# Reshaping a minibinder for a Bacillota phosphohydrolase

An arginine sits in a loop of this Bacillota phosphohydrolase, just ahead of an asparagine and an aspartate, giving a binder opposite charges to negotiate within a short stretch. Our binder is a helical miniprotein of 79 residues. All structures and outcomes here are computed predictions, and none comes from an assay.

Target: MHEKLINAAIEYDRGDPKRIQHFMKVHSFARLIGVCEGLSADAMKTLEAAAILHDIGIHEGERLYGRNDGEIQQKLGPDIAKRIMEAVGGYDDVKERVMYLIAHHHTYTDIDSKDLQILIEADFIVNLYEDGASMNAVKNAYDRIFVTESGKRVLKDSFGIK

Starting binder: MSVADAIRELERMLIYIWLLSFSDDEGYRRSSRAFKRRLRRAMRRARGHESQEDRLDKLLDRFEDIVAEYEARKAAAAQ

In silico complex, binder last:
């Protein structure tokens, strides 16, 4: 359970309910897919922490640089995530890998590992809904972005593909 | 809406334009027109702000790459 980390992320994003609801949903889907894909306990800890913190750089990017694009998020998010994990405690064993996942979560080519793949899939499931994507866009994401058996099933069932 | 917000929206639009380009020609065309309209608006607001102008130019380049790939697929399918 990651209750302390989730509370710290909510506190960091205080006043932004859209952002808070977004990462709660991504975490829930990432956990579901990761369990169904049989990830080890260490890989699950890494994946869940990264899902909770993946967008944590948005507000600092806006504050310091007037930016909230994927590039600035990937640049600023890792150090913020590091500070939050250190303040909460208990993440030293996965901290570096979590920072890596955050730095690459908007990179959809050459995905090099299952934990990153699952994070991207979970984030996509949520983004497709929040953005009001058409069924054709969802079907193409199924075919072009999703690789894991469990992520494909969750996307298909969630959006009613077929 | 700020220029930063517009750039973020344009980035997300490119992902969806690319996805639509595989199976939904009308959705692709509608979204492409909307992208170009919003890009022009953002470029006018970013005039004189070199960093924002460079980011918008990169988005235009990415859009043109998507268009080139779409046209290549349509040409191949017509054979």
């Amino acid at each position: 359970m990651h209750e302390k980390l989730i509370n710290a992320a909510i506190e960091y994003d205080r006043g932004d309910p859209k952002r808070i609801q977004h990462f709660m949903k991504v975490h829930s889907f990432a956990r579901l897919i990761g369990v169904c894909e049989g990830l080890s306990a260490d890989a699950m800890k890494t994946l869940e922490a990264a899902a909770i913190l993946h967008d944590i750089g948005i507000h600092e990017g806006e504050r310091l640089y007037g930016r909230n694009d994927g590039e600035i998020q990937q640049k600023l998010g890792p150090d913020i995530a590091k500070r939050i994990m250190e303040a909460v405690g208990g993440y030293d064993d996965v901290k570096e890998r979590v920072m890596y996942l955050i730095a690459h979560h908007h990179t959809y080519t050459d995905i090099d590992s299952k934990d990153l793949q699952i994070l991207i899939e979970a984030d996509f499931i949520v983004n497709l809904y929040e953005d009001g994507a058409s069924m054709n866009a969802v079907k193409n994401a199924y075919d072009r972005i999703f690789v894991t058996e469990s992520g494909k099933r969750v996307l298909k069932d969630s959006f009613g593909i077929k | 809406m700020s220029v930063a917000d517009a750039i973020r929206e344009l980035e997300r639009m490119l992902i969806y334009i690319w996805l639509l380009s595989f199976s939904d020609d009308e959705g692709y065309r509608r979204s492409s027109r909307a992208f170009k309209r919003r890009l022009r608006r953002a470029m006018r607001r970013a005039r004189g702000h070199e960093s924002q102008e460079d980011r918008l130019d990169k988005l235009l380049d990415r859009f043109e790459d998507i268009v080139a790939e779409y046209e290549a697929r349509k040409a191949a399918a017509a054979q």

Each variant is built on the running best and compared with it. That is initially the starting binder, which has no reliably predicted position on the target.

## E11L

If E11L were made, binding would probably be compromised. The swap replaces an acid in the binder's first helix with a hydrophobic side chain. Neither version docks reliably, so contacts cannot explain the loss.

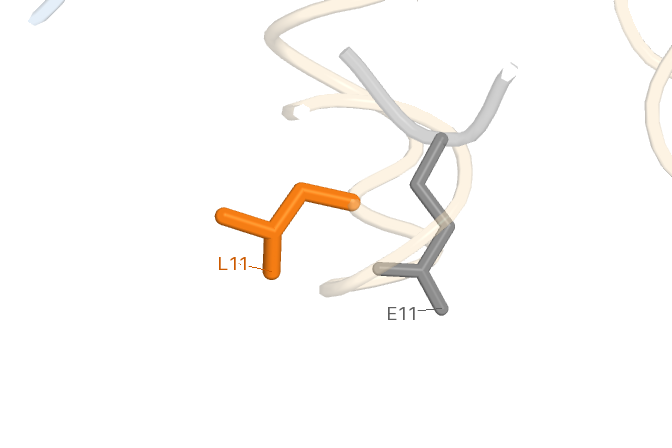
E11L with the old binder overlaid on the new pose, in close-up colours of gray for the old side chain, orange for the new and blue for target residues, though none is near enough to draw here. Here and below, any dashes link polar atoms that lie close in one sampled model; the discussion ignores those that don't recur across predictions.

## K74Q

The K74Q variant is expected to bind on par with the running best. Removing this positive charge from the third helix leaves the docking uncertain, and Lys74 stays.

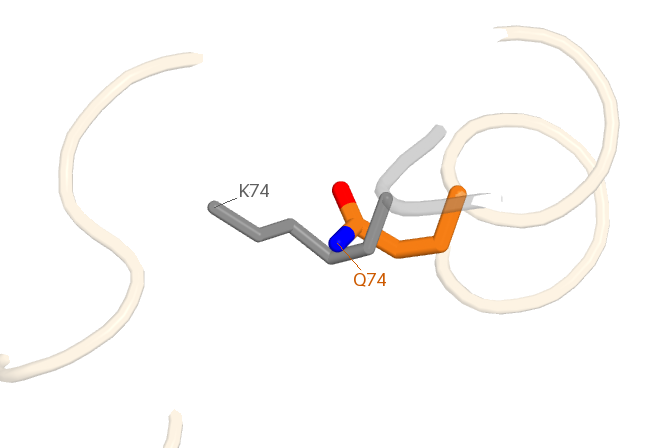
K74Q, with no target residue near enough to draw.

## Y16N, F22W and D24N

The Y16N, F22W and D24N variant looks like a worse binder in the prediction. It loses one aromatic ring in the first helix, enlarges another and neutralizes an acid in the following loop. No dependable pose emerges, and no single swap can be blamed.

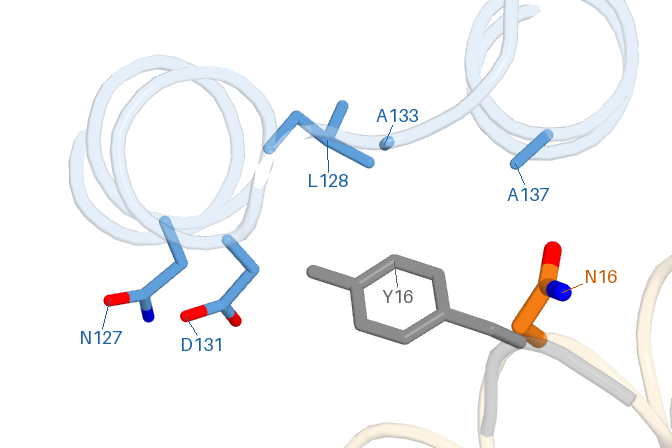
Y16N near target Asn127, Leu128 and Asp131.

## E11D, M43K and L60Q

The predicted effect of E11D, M43K and L60Q on binding is negative. The first helix gets a shorter acid, while the second and third each trade a hydrophobic residue for a polar one. That might disturb the binder's own packing, but there is no trustworthy interface to inspect.

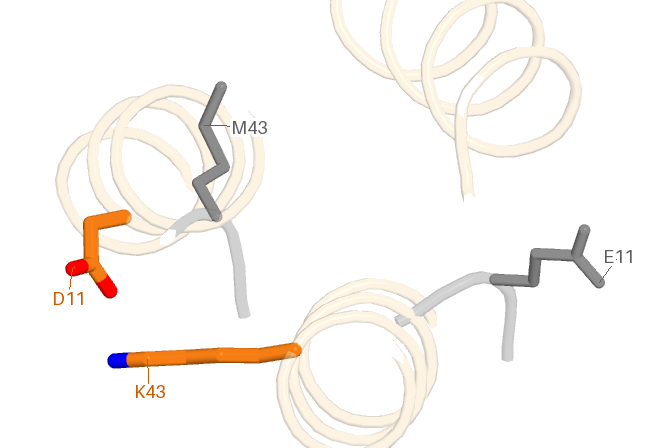
E11D and M43K with the old binder overlaid on the new pose, and no target residue close by.

## R8A, Y16I and L19N

If R8A, Y16I and L19N were made together, binding would probably suffer. The first helix gives up a charge, a ring and a hydrophobic side chain, and its placement remains unresolved.

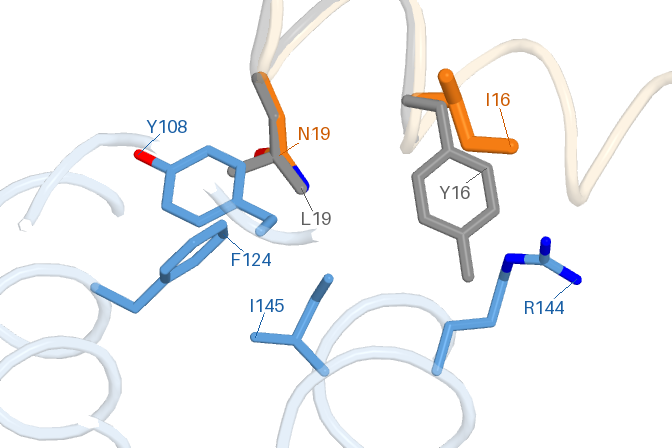
L19N and Y16I with the old binder overlaid on the new pose, near target Tyr108, Phe124, Arg144 and Ile145.

## A4S, R12N and F22M

The A4S, R12N and F22M variant is predicted to bind more weakly than the running best. These first-helix swaps add a hydroxyl and remove a charge and a ring, again without a credible pose. The starting binder remains the running best.

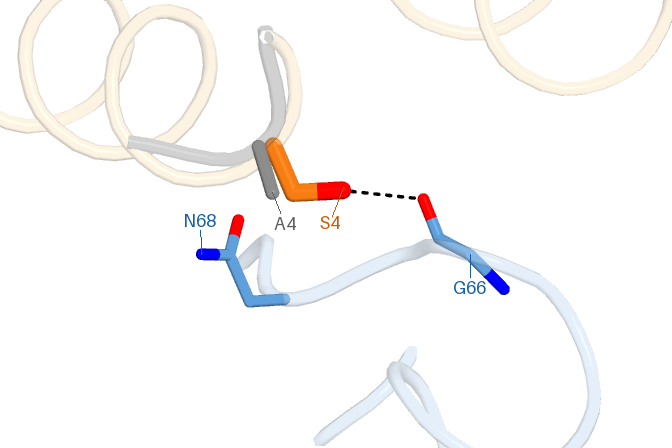
A4S with the old binder overlaid on the new pose, near target Gly66 and Asn68.

## D24L

The D24L variant looks like a better binder in the prediction and becomes the running best. Leu24, in the loop after the first helix, makes no consistent contact with the target, so its contacts do not explain the gain. The binder does now settle into a pose, with its first helix against the target.

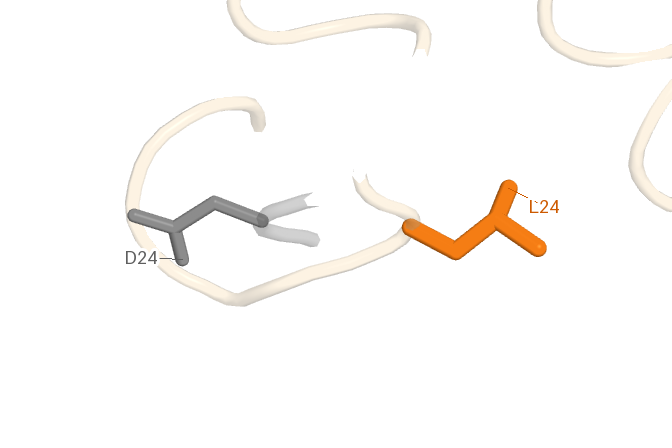
D24L, with no target residue near enough to draw.

## R12D, I15L and F22Y

The predicted effect of R12D, I15L and F22Y is strongly negative. In the running best, the binder's Arg12 forms a salt bridge with target Asp131, Ile15 nestles against target Tyr108 and Phe124, and Phe22 lies on target Arg144. The variant no longer docks reliably. Setting an acid opposite Asp131 is a plausible cause, though the reshaped side chain at 15 or the added hydroxyl at 22 could contribute.

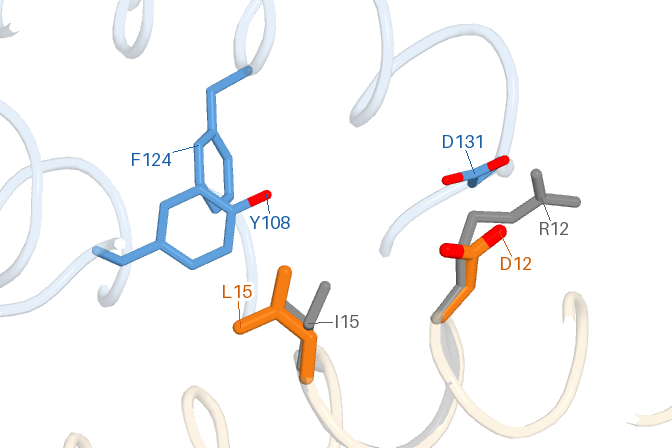
R12D and I15L overlaid on the earlier design's pose, with target Tyr108, Phe124 and Asp131.

## E11Q

If E11Q were made, binding would probably be severely compromised. The binder's Glu11 sits near target Asp69, so removing its charge might seem helpful. But it also hydrogen bonds to the backbone of target Gly70, and with glutamine the pose becomes uncertain. A carboxylate accepts hydrogen bonds more strongly than an amide, which may outweigh the repulsion.

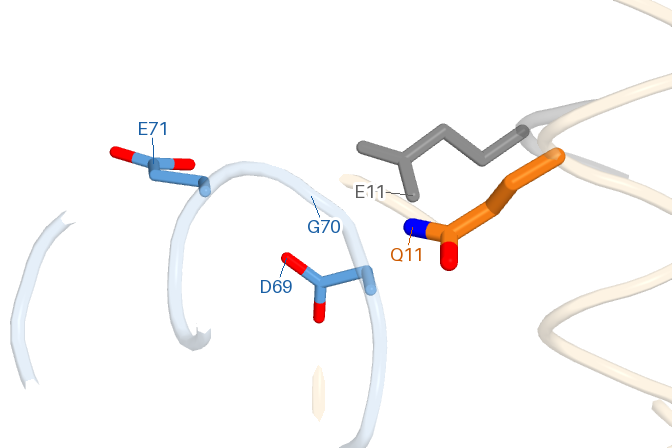
E11Q beside target Asp69, Gly70 and Glu71.

## L19F

The L19F variant is expected to bind far more weakly than the running best. The binder's Leu19 rests against Ala137, Asn140 and Ala141 of a target helix, and its backbone hydrogen bonds to Asn140. Phenylalanine leaves no reliable pose, perhaps because its rigid ring is too bulky for so close a fit.

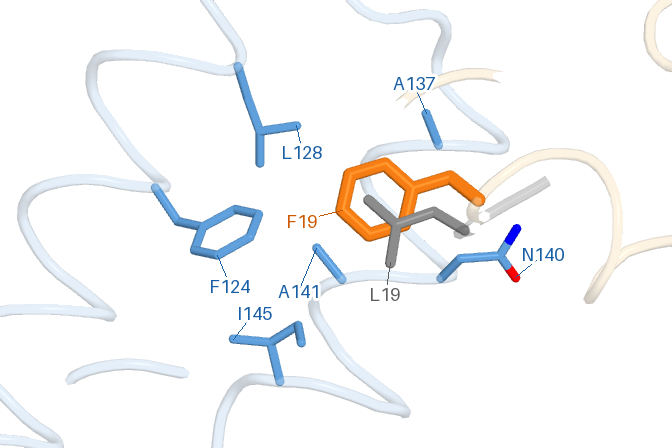
L19F among target Phe124, Leu128, Ala137, Asn140 and Ala141.

## I15P, Y16F and W18L

The I15P, Y16F and W18L variant looks like a much worse binder in the prediction. The binder's Tyr16 lies against target Leu128, Asp131 and Ala133, hydrogen bonding to Asp131 and the backbone of Asn127, while Trp18 covers target Ile145. Phenylalanine lacks the hydroxyl, leucine offers less surface than tryptophan, and proline may bend the helix where Ile15 meets the target's aromatic pair. Any of these could account for the lost pose.

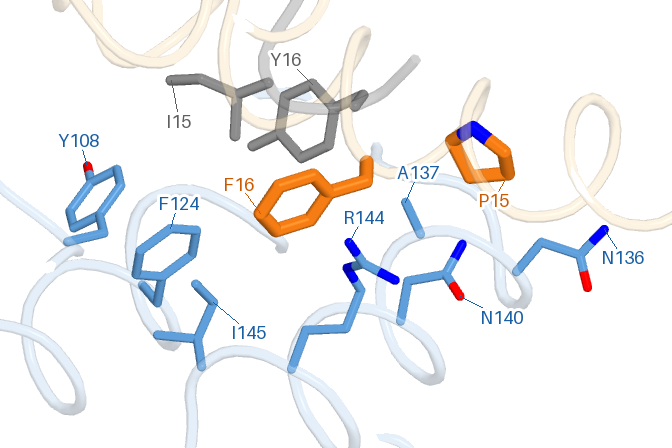
Y16F and I15P with target residues including Tyr108, Phe124 and Ile145.

## R55Y

The predicted effect of R55Y on binding is strongly positive. In the binder's third helix, Arg55 forms a salt bridge with target Asp69 but also presses against the like-charged Arg67. Tyr55 keeps contact with both and reaches target Glu71 as well. A neutral ring plausibly suits this mix of charges, offering a broad surface without repulsion.

Elsewhere, the binder's Ala4 now touches Arg67, Ser51 hydrogen bonds to it, and His49 bonds to the backbone of target Tyr65. The running best now carries D24L and R55Y.

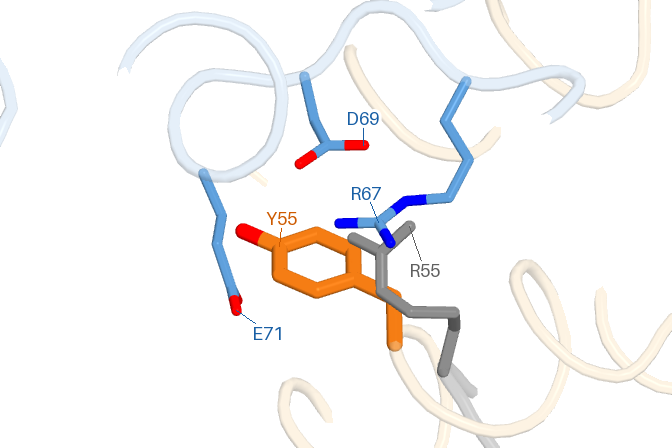
R55Y against target Arg67, Asp69 and Glu71.

## E11N

If E11N were made, binding would probably be weakened. The binder's Glu11 touches target Asp69 and bonds to the Gly70 backbone, whereas the shorter Asn11 only grazes Gly70. The His49 hydrogen bond also disappears, and binder Arg8 comes near the like-charged target Lys18. Taken with the leucine and glutamine results, this suggests that position 11 benefits from glutamate's charge and perhaps its reach.

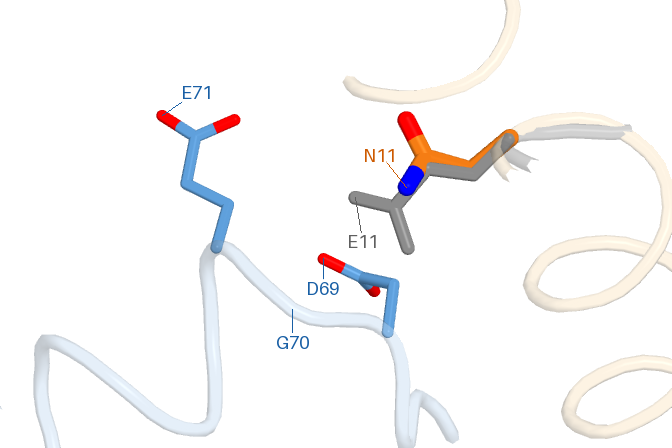
E11N beside target Asp69, Gly70 and Glu71.

## D5E, R12Q and S23M

The D5E, R12Q and S23M variant is predicted to show far weaker binding than the running best. The binder's Asp5 hydrogen bonds to target Asn68, Arg12 engages Asn127 and Asp131, and the loop residue Ser23 bonds to Asn140. The swaps lengthen the acid, remove the salt bridge's positive partner and take away a hydroxyl, and docking becomes unreliable. This fits a role for Arg12 without isolating it.

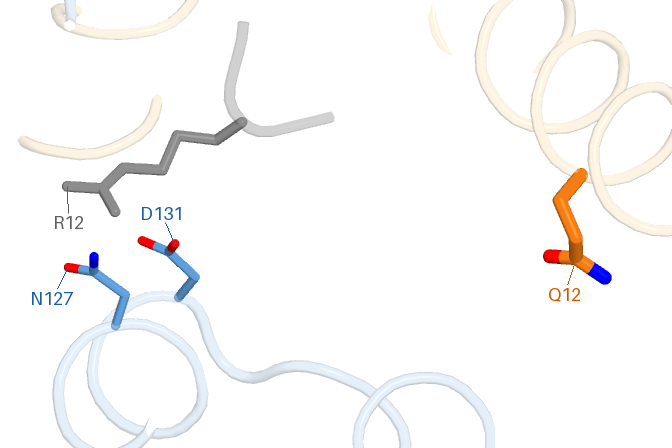
R12Q overlaid on the earlier design's pose, with target Asn127 and Asp131.

## L19K

The L19K variant looks like a much poorer binder in the prediction. Lysine brings a charge to where the binder's Leu19 meets target Asn140 and Ala141, and no convincing pose survives. Since phenylalanine also fares badly, this spot seems to need both a modest size and a nonpolar character.

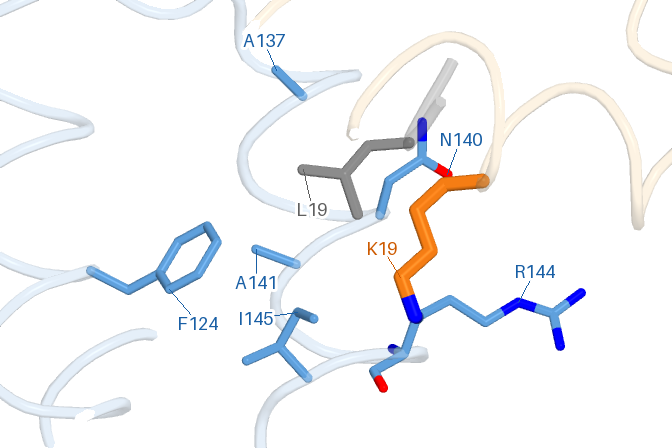
L19K among target Phe124, Ala137, Asn140, Ala141 and Arg144.

## F22W, S23D and L24D

The predicted effect of F22W, S23D and L24D on binding is positive. At the end of the binder's first helix, Trp22 lies on target Arg144 as phenylalanine did, and Trp18 now joins it. In the loop, Asp23 keeps serine's hydrogen bond to target Asn140. Asp24 touches and hydrogen bonds to target Asn136, while the binder's Asp25 loses its bond to that residue.

A larger ring may suit arginine's flat, charged group, but the three swaps share the credit, and all are kept. Position 24 thus returns to its starting residue, so leucine's earlier advantage may depend on context.

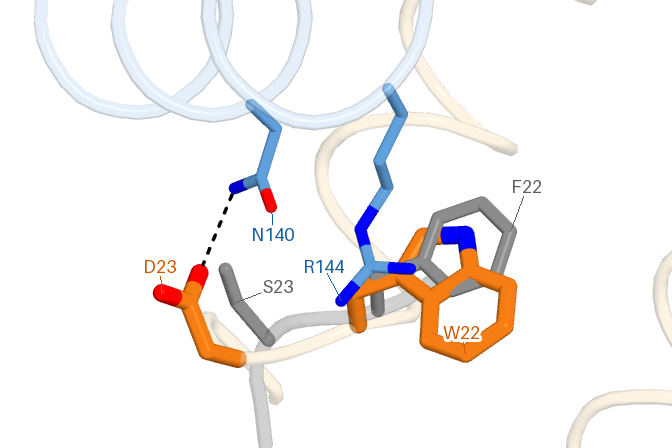
F22W and S23D with target Asn140 and Arg144.

## What the predictions favor

The best design overall differs from the start by F22W, S23D and R55Y. It has a confidently modelled interface and is predicted to bind far better than the starting binder.

Final binder: MSVADAIRELERMLIYIWLLSWDDDEGYRRSSRAFKRRLRRAMRRARGHESQEDYLDKLLDRFEDIVAEYEARKAAAAQ

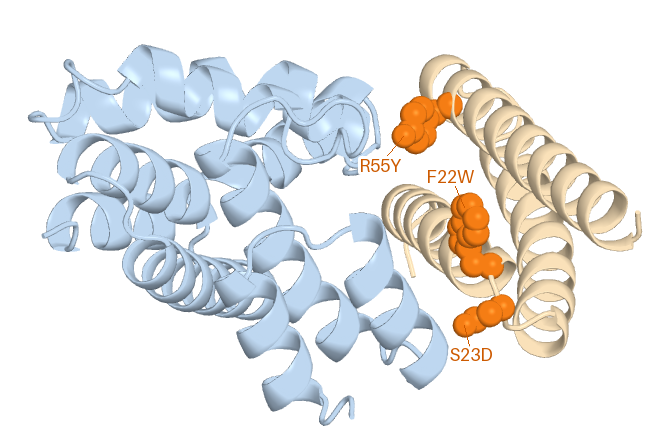
The final complex, with the target pale blue, the binder pale orange and side chains that differ from the start as orange spheres.

The binder's first helix carries most of the interface. Single swaps favor glutamate at 11, reaching the target's Gly70 backbone, and leucine at 19, against target Ala137, Asn140 and Ala141. In the third helix, they favor a neutral aromatic residue at 55, lying across target Arg67, Asp69 and Glu71.

Grouped swaps and modelled contacts give softer support for a positive residue at 12 facing target Asp131, a branched hydrophobic residue at 15 against Tyr108 and Phe124, and a hydrogen-bonding ring at 16. They also favor large rings at 18 and 22 over target Arg144, with hydrogen-bond partners at 23 and 24 for Asn140 and Asn136.

The predictions argue against neutralizing Glu11, putting extra bulk or a positive charge at 19, or placing arginine at 55 beside the target's Arg67. An acid at 12 and a proline within the first helix also look risky, though each appears only alongside other swaps.